# Designing a minibinder against an Actinomadura serine protease

The target is a serine protease from Actinomadura, possibly just one domain of it.

Target sequence: MRISRARARLFAGLMGMAAVACALPAHAEAQEKPVGVYLLTVTPDHGFAVTKRLRCRPDGGTHHAASRACDQLEAADGEIGRIPEQTGMCTLEMAPVRISAEGTWRGRPRHFARDYPNRCLAVRDTGGILFR

The starting binder has 81 residues and four helices: EAFTDRLFRQYMRAVRQFGRAVRALGGSREFAREYRKFMRDLRRAHRRGASRREFQRISRRFRRKVRNDPGFRRYLARLQQ

In silico complex, binder last:
């Protein structure tokens, strides 16, 4: 009777796999709430408003460039008005827009709203990314 | 609706940057004349408290007048992808 030892070692290996499987749910539940959350809205004088969600750390939402947007916000302590303006050319089309944001950064409320002569100027004034 | 002082200052800053860029890109003497008229028309409209629609008309009229200027066309090409 020489097979009892081999079977015992195989069962010990399966118990190790079960412990790893249990750890995955606990790891998934360790996902932290984000550092920042924003609703970013562009409202033209004539036309429909468009709102995008931005989540920071981890970065995500519906914003097309969430990681770069979150980098700018982090450097500005979540204050959109502190983001340095981007340099560059803009069109002279007169097509007024309002840009706005509502959100939180590190548990503190953040609000921003400003009118611009066109979207190019709005985007440039706020660092080139958030309202693109 | 009224064109606020903040909007006017932002637009005028952009108009001045535009004028410098078109000159650097080979804007004509006719462009320079139309640009100065455009600046005067914008300032006059602002003093009168003109609507956003009137500023739109002034901008559109200027852009039509200069649409074939070689410096202006080079400026537009730099804005496009």
């Amino acid at each position: 009777m020489r097979i009892s030892r081999a079977r015992a070692r195989l069962f010990a290996g399966l118990m190790g796999m079960a412990a790893v499987a249990c750890a995955l749910p606990a790891h998934a539940e360790a996902q932290e709430k984000p550092v920042g959350v924003y609703l970013l809205t562009v409202t033209p004088d004539h036309g429909f408003a468009v709102t995008k969600r931005l989540r920071c750390r981890p970065d995500g939402g519906t914003h097309h460039a969430a990681s770069r947007a979150c980098d700018q916000l982090e450097a500005a302590d979540g204050e959109i008005g502190r983001i340095p303006e981007q340099t560059g050319m803009c069109t002279l089309e007169m097509a007024p827009v309002r840009i706005s944001a509502e959100g939180t950064w590190r548990g503190r409320p953040r609000h921003f709203a400003r009118d611009y002569p066109n979207r190019c100027l709005a985007v440039r004034d706020t660092g080139g990314i958030l309202f693109r | 609706e009224a064109f606020t002082d903040r909007l006017f200052r932002q637009y005028m800053r952009a108009v001045r940057q535009f004028g410098r860029a078109v000159r650097a890109l080979g804007g004509s003497r006719e462009f320079a004349r139309e640009y100065r008229k455009f600046m005067r028309d914008l300032r006059r409209a602002h003093r009168r408290g003109a609507s956003r629609r009137e500023f739109q008309r002034i901008s559109r009229r200027f852009r039509r007048k200069v649409r074939n200027d070689p410096g202006f066309r080079r400026y537009l090409a730099r804005l496009q992808q």

The site includes a target loop running from M89 to P96, a strand from R114 to Y116 followed by P117, and the helical residues L121 and R124. Target D45, H46 and E85 lie in loops. Nothing here is measured: every structure is computed, and every verdict on binding is inferred from those structures.

Each design is compared with the baseline, the best binder so far, which is initially the starting sequence. Mutations are always in the binder, and residues numbered above 81 always belong to the target.

## The target loop around L92 and M94

Owing to E1H, Y11F and Q56Y, the predicted complex weakens greatly. Binder Y11, in helix 1, and Q56, in helix 3, hydrogen-bond to the backbone of target L92 and M94, respectively. F11 keeps the nonpolar contacts but has no hydroxyl, and Y56 only grazes M94. Losing both bonds probably outweighs removing the like charge of binder E1 near target D45.

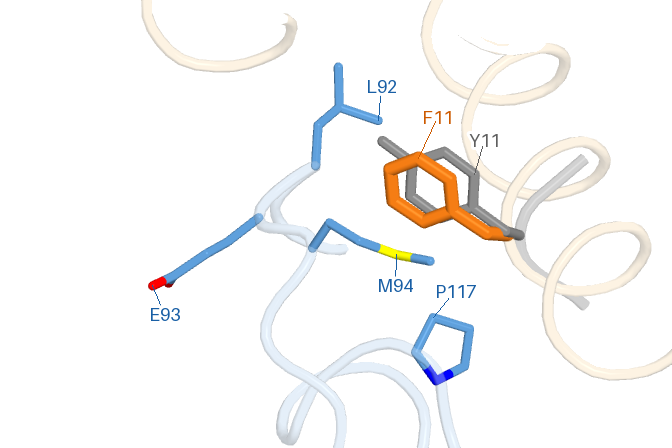
Y11F beside target L92, M94 and P117, with the old side chain gray, the new one orange and the target's residues blue. Dashes in these pictures mark polar contacts in a single prediction; a bond that most other predictions lack is treated as absent in the text.

Introduce Q17H, F18M and L79F, and what you get is a steep decline in predicted binding. In helix 1, H17 loses the glutamine's hydrogen bond to target R124, while M18 still meets L92. In helix 4, L79 lies along target M89, C90 and T91, but the rigid F79 ring reaches only M89. Either loss could be responsible.

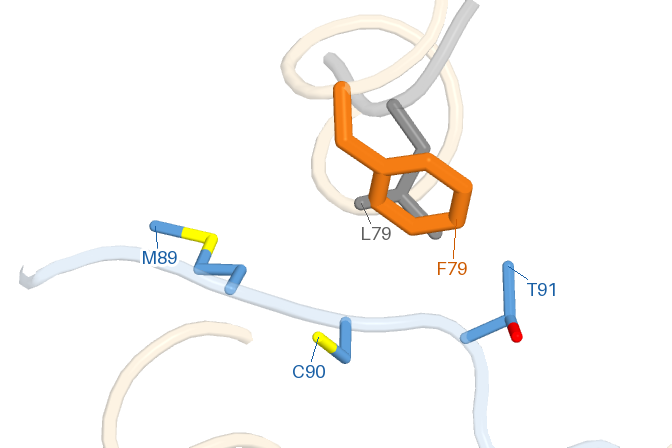
L79F beside target M89, C90 and T91.

With Y11M, F55V and Q56Y, the binder likely ranks far below the baseline. No reliable bound arrangement emerges, so there are no new contacts to read. All three original residues touch target M94, and changing them together may remove too much of its support.

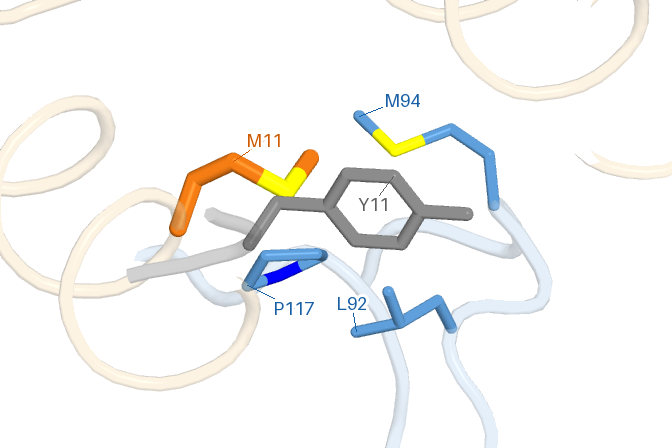
Y11M with target L92, M94 and P117.

## Helix 1 and its neighbors

For L7Y and R13E, the predicted binding outlook is strongly negative. Y7 touches target D115, Y116 and P117, just as leucine does. Binder R13 forms a salt bridge with target E85, despite lying near the positive R124, whereas E13 finds no lasting partner. The lost bridge is the visible cost, though the larger ring may also contribute.

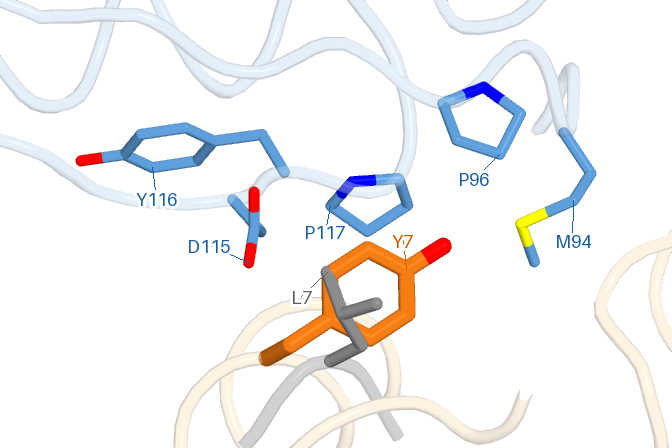
L7Y beside target D115, Y116 and P117.

Owing to Y11F, F18Y and L79V, the modelled complex becomes much weaker. F11 again gives up the bond to the target L92 backbone, Y18 stays against L92, and the shorter V79 no longer reaches T91. New contacts elsewhere, including binder A21 with target M89, apparently do not compensate.

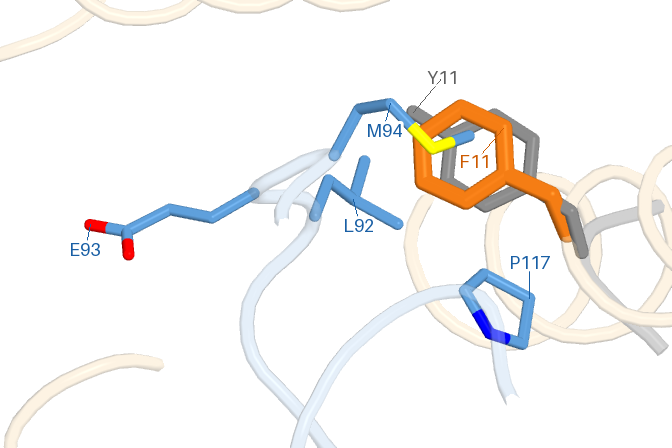
Y11F next to target L92, M94 and P117.

Introduce Y11F, A14D and R52D, and predicted binding falls sharply, with no dependable placement of the binder. Besides removing the Y11 hydroxyl, this puts a charge where binder A14 meets the nonpolar target L121. It also replaces binder R52, a salt-bridge partner of target D45, with an acid that could repel it.

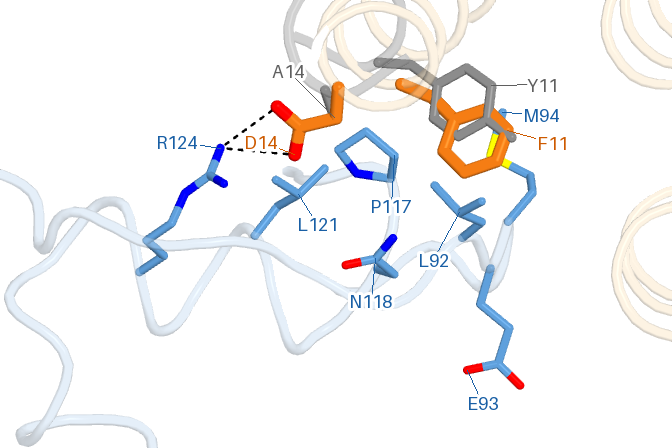
Y11F and A14D with target L92, M94, P117 and L121.

With R6E, R13H and V15I, the binder likely ranks below the baseline. E6 turns a like-charge encounter with target R114 into a salt bridge, and I15 keeps the contact with L92. However, H13 loses the bridge to E85, and I15 adds bulk. A sensible charge pairing can be masked by the mutations that accompany it.

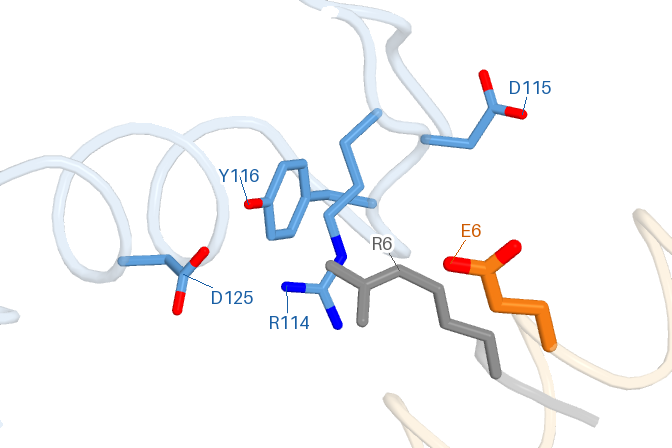
R6E near target R114.

## Helix 3 and the other side of the loop

For F18L and Q56L, the binding outlook is likely negative. L18 still touches target L92, and L56 still touches M94. Leucine cannot replace the glutamine amide as a partner for the M94 backbone, which suggests that position 56 needs more than nonpolar contact.

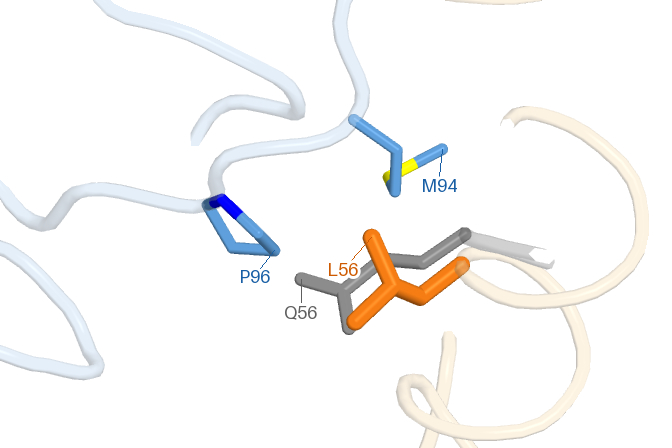
Q56L beside target M94 and P96.

After E1S, L7V and R52Q, the complex is predicted to hold about as well as before, and the baseline stays. V7 keeps target D115 and P117 but loses Y116. Q52 retains P96 without the salt bridge to target D45, while S1 removes a like charge near that same aspartate. The electrostatic changes may offset each other.

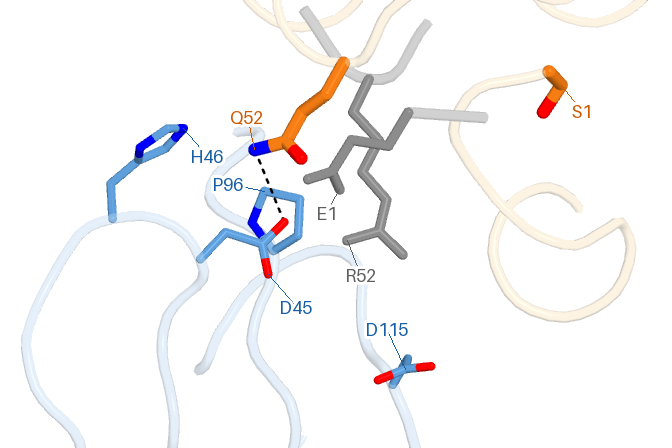
R52Q and E1S near target D45, H46 and P96.

Introduce F18W and F38Y, and the result is a large drop in predicted binding. W18 remains against target L92, while Y38, in helix 2, loses a marginal contact with it. Elsewhere, binder R13 loses its bridge to E85, and binder S59 its bond to the L92 backbone. The larger rings may shift how the helices sit.

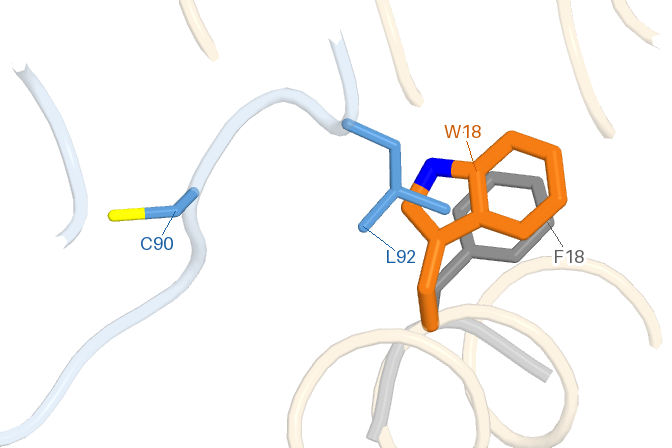
F18W beside target C90 and L92.

With R52W and F55L, the binder is predicted to rank above the baseline, and both mutations carry forward. W52 trades the salt bridge for a hydrogen bond to target D45 and spreads its ring over D45, M94 and P96. L55 keeps the contact with M94. Broader coverage plausibly outweighs the loss of the bridge from binder R13 to E85, although neither mutation is tested alone.

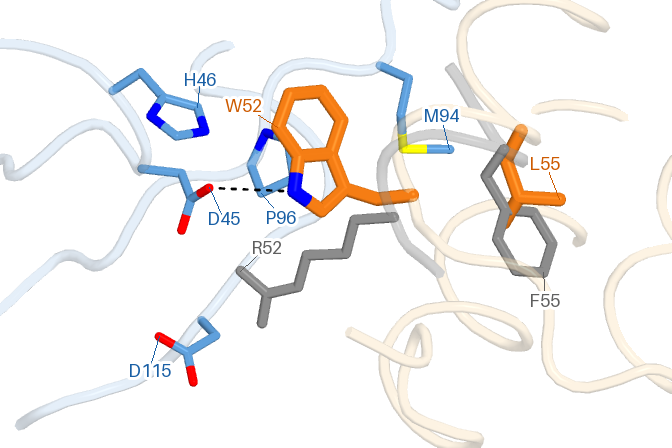
R52W and F55L with target D45, M94 and P96.

For F18Y, Q56I and L79S, the computed binding outlook is decidedly negative. Y18 keeps target L92, but I56 cannot hydrogen-bond to the M94 backbone. The small, polar S79 only brushes M89 and T91. The loop thus loses support at two places, which the returning bridge to E85 does not appear to offset.

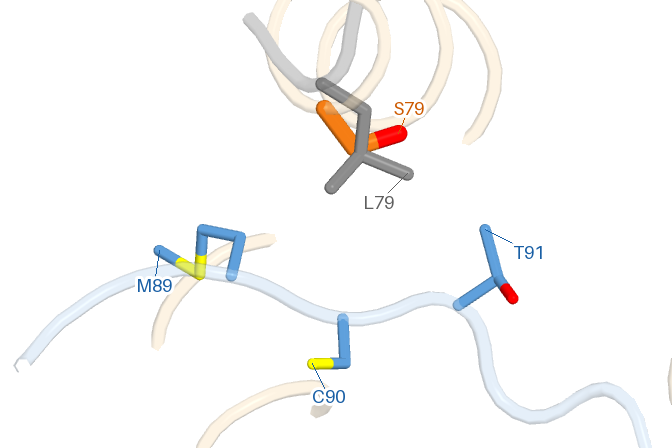
L79S beside target M89, C90 and T91.

Owing to W52Q and Q56L, the predicted complex weakens markedly. Of the three target residues that W52 covers, Q52 retains only P96. L56 drops the bond to the M94 backbone, and binder S59 loses its bond to L92. Both coverage and polar anchoring shrink, so the cost cannot be assigned to one position.

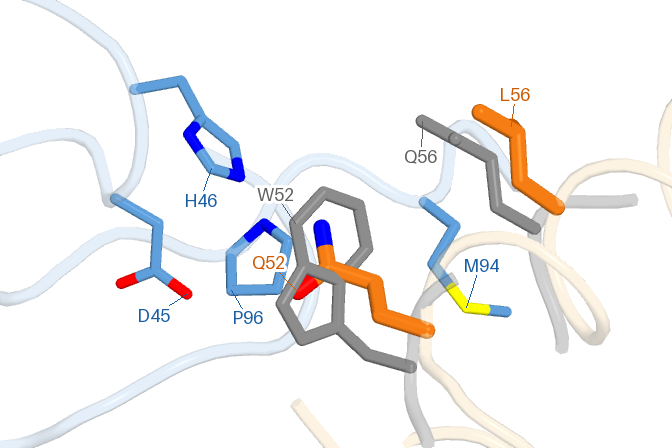
W52Q and Q56L with target D45, M94 and P96.

## The edges of the site and their links to the center

Introduce L7V, F18M and Y75W, and what you get is an improvement in predicted binding, making this the new baseline. V7 touches target P117 as well as D115 and Y116, and M18 stays on L92. In helix 4, W75 gives up the tyrosine's bond to the C90 backbone but contacts both M89 and L92. Binder F3 also reaches P96, and R13 regains E85. Better nonpolar fit is a plausible explanation, shared among the three mutations.

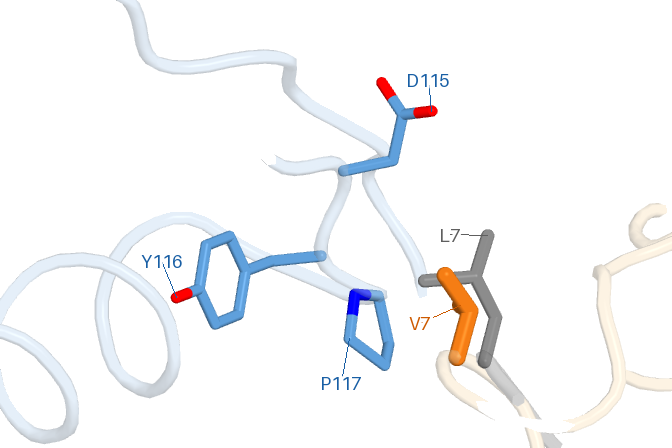
L7V beside target D115, Y116 and P117.

With Q17E, L55R and R63E, the binder likely ranks alongside the baseline, which is retained. E17 converts a hydrogen bond with target R124 into a salt bridge, though it leaves M89. R55 still touches M94, and E63 loses faint contacts with L92 and E93. Placing a charge beside M94 may cancel what the bridge gains.

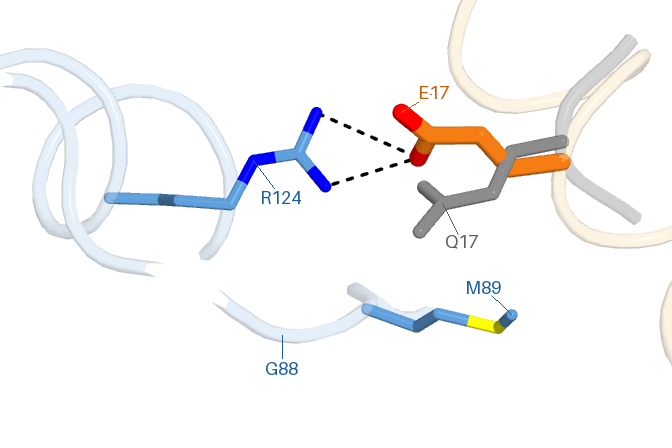
Q17E near target M89 and R124.

For R6E, Q17E and S59L, the binding outlook is likely positive, and all three join the baseline. E6 and E17 form salt bridges with target R114 and R124, respectively. In helix 3, S59 by now only grazes L92, whereas L59 rests against it. Binder Q10 also gains a hydrogen bond to the D115 backbone. The combination appears to match both the site's positive charges and its nonpolar center.

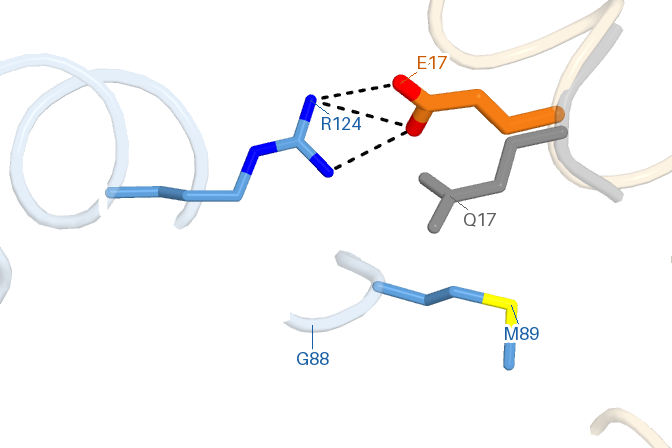
Q17E with target G88, M89 and R124.

Owing to E17Q, L55F and L59S, the modelled complex weakens substantially. Q17 reduces the bridge with target R124 to a hydrogen bond, and F55 still meets M94. S59 bonds to the L92 backbone, but the leucine's nonpolar contact is gone. Binder F3 also loses P96 and P117, and Q10 its bond to D115. An added backbone bond evidently does not guarantee a better design.

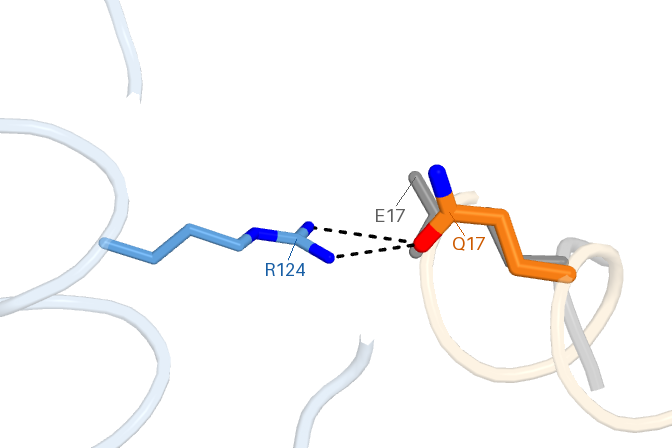
E17Q beside target R124.

Introduce V15F, R53F and L55F, and predicted binding declines steeply. F15 and F55 keep their target partners, L92 and M94, but F53 loses the arginine's hydrogen bond and contact with target H46. Binder F3 and Q10 lose the same contacts as in the previous design. Both designs contain L55F, hinting that its ring disturbs the current arrangement.

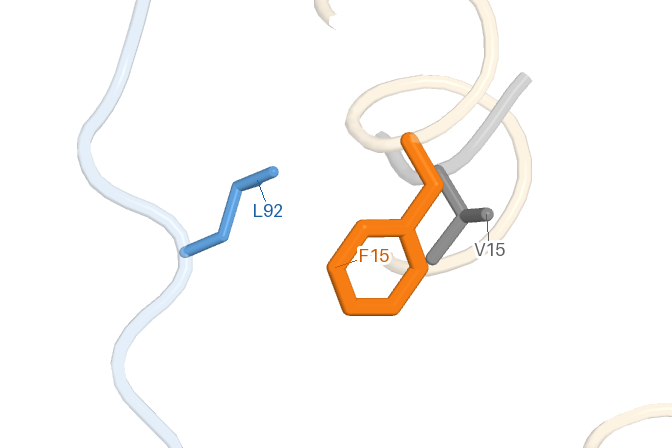
V15F beside target L92.

With F3L and A14R, the binder likely ranks well below the baseline. L3, in the binder's N-terminal loop, keeps target M94 and P96 but misses P117. R14 still touches L121, yet the salt bridges from binder R13 to E85 and from E17 to R124 both disappear. A long, positive side chain near target R124 may upset those pairings.

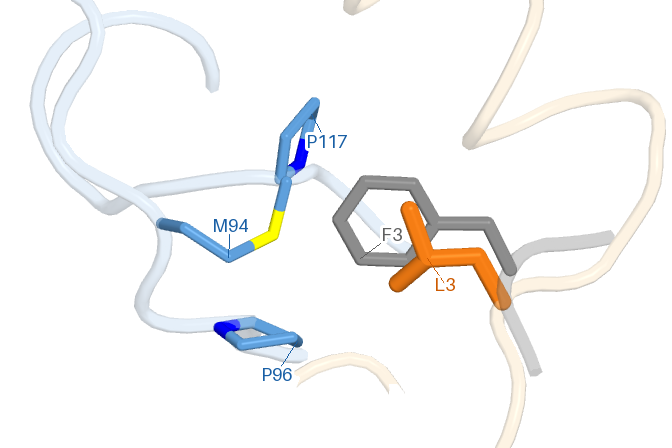
F3L beside target M94, P96 and P117.

## What this target wants from a binder

The best design overall carries R6E, L7V, Q17E, F18M, R52W, F55L, S59L and Y75W. It is predicted to bind far better than the starting sequence, and its interface is modelled with confidence.

Final sequence: EAFTDEVFRQYMRAVREMGRAVRALGGSREFAREYRKFMRDLRRAHRRGASWRELQRILRRFRRKVRNDPGFRRWLARLQQ

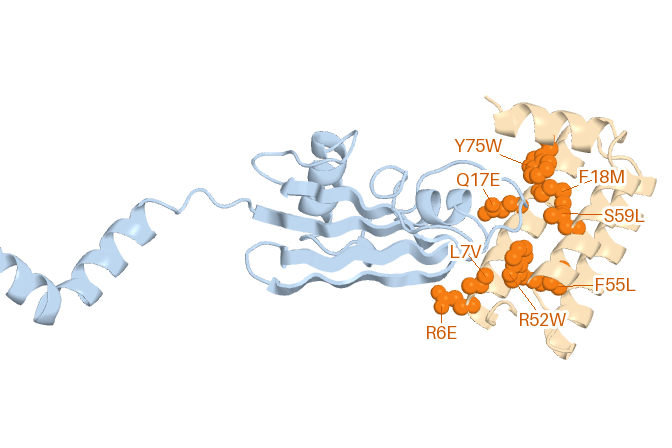
The whole final complex, with the target pale blue, the binder pale orange and the side chains that differ from the start as orange spheres.

The predictions favor nonpolar side chains around the target loop. Binder V15, M18, L59 and W75 surround L92, while F3, W52 and L55 cover M94, and L79 lies along M89 to T91. Binder V7 meets the target strand, and the small A14 sits against L121.

Within that surface, they favor Y11 and Q56, which hydrogen-bond to the backbone of target L92 and M94. Every design replacing either fares worse, though always with other mutations present. Around it, they favor acids at binder positions 6 and 17 for target R114 and R124, arginines at 13 and 53 for target E85 and H46, and Q10 for the D115 backbone.

As far as these grouped mutations can show, the predictions argue against charge at binder position 14, extra bulk at 15 or 18, restoring phenylalanine at 55, and replacing L79. Above all, they disfavor side chains at 11 and 56 that cannot hydrogen-bond to the target loop.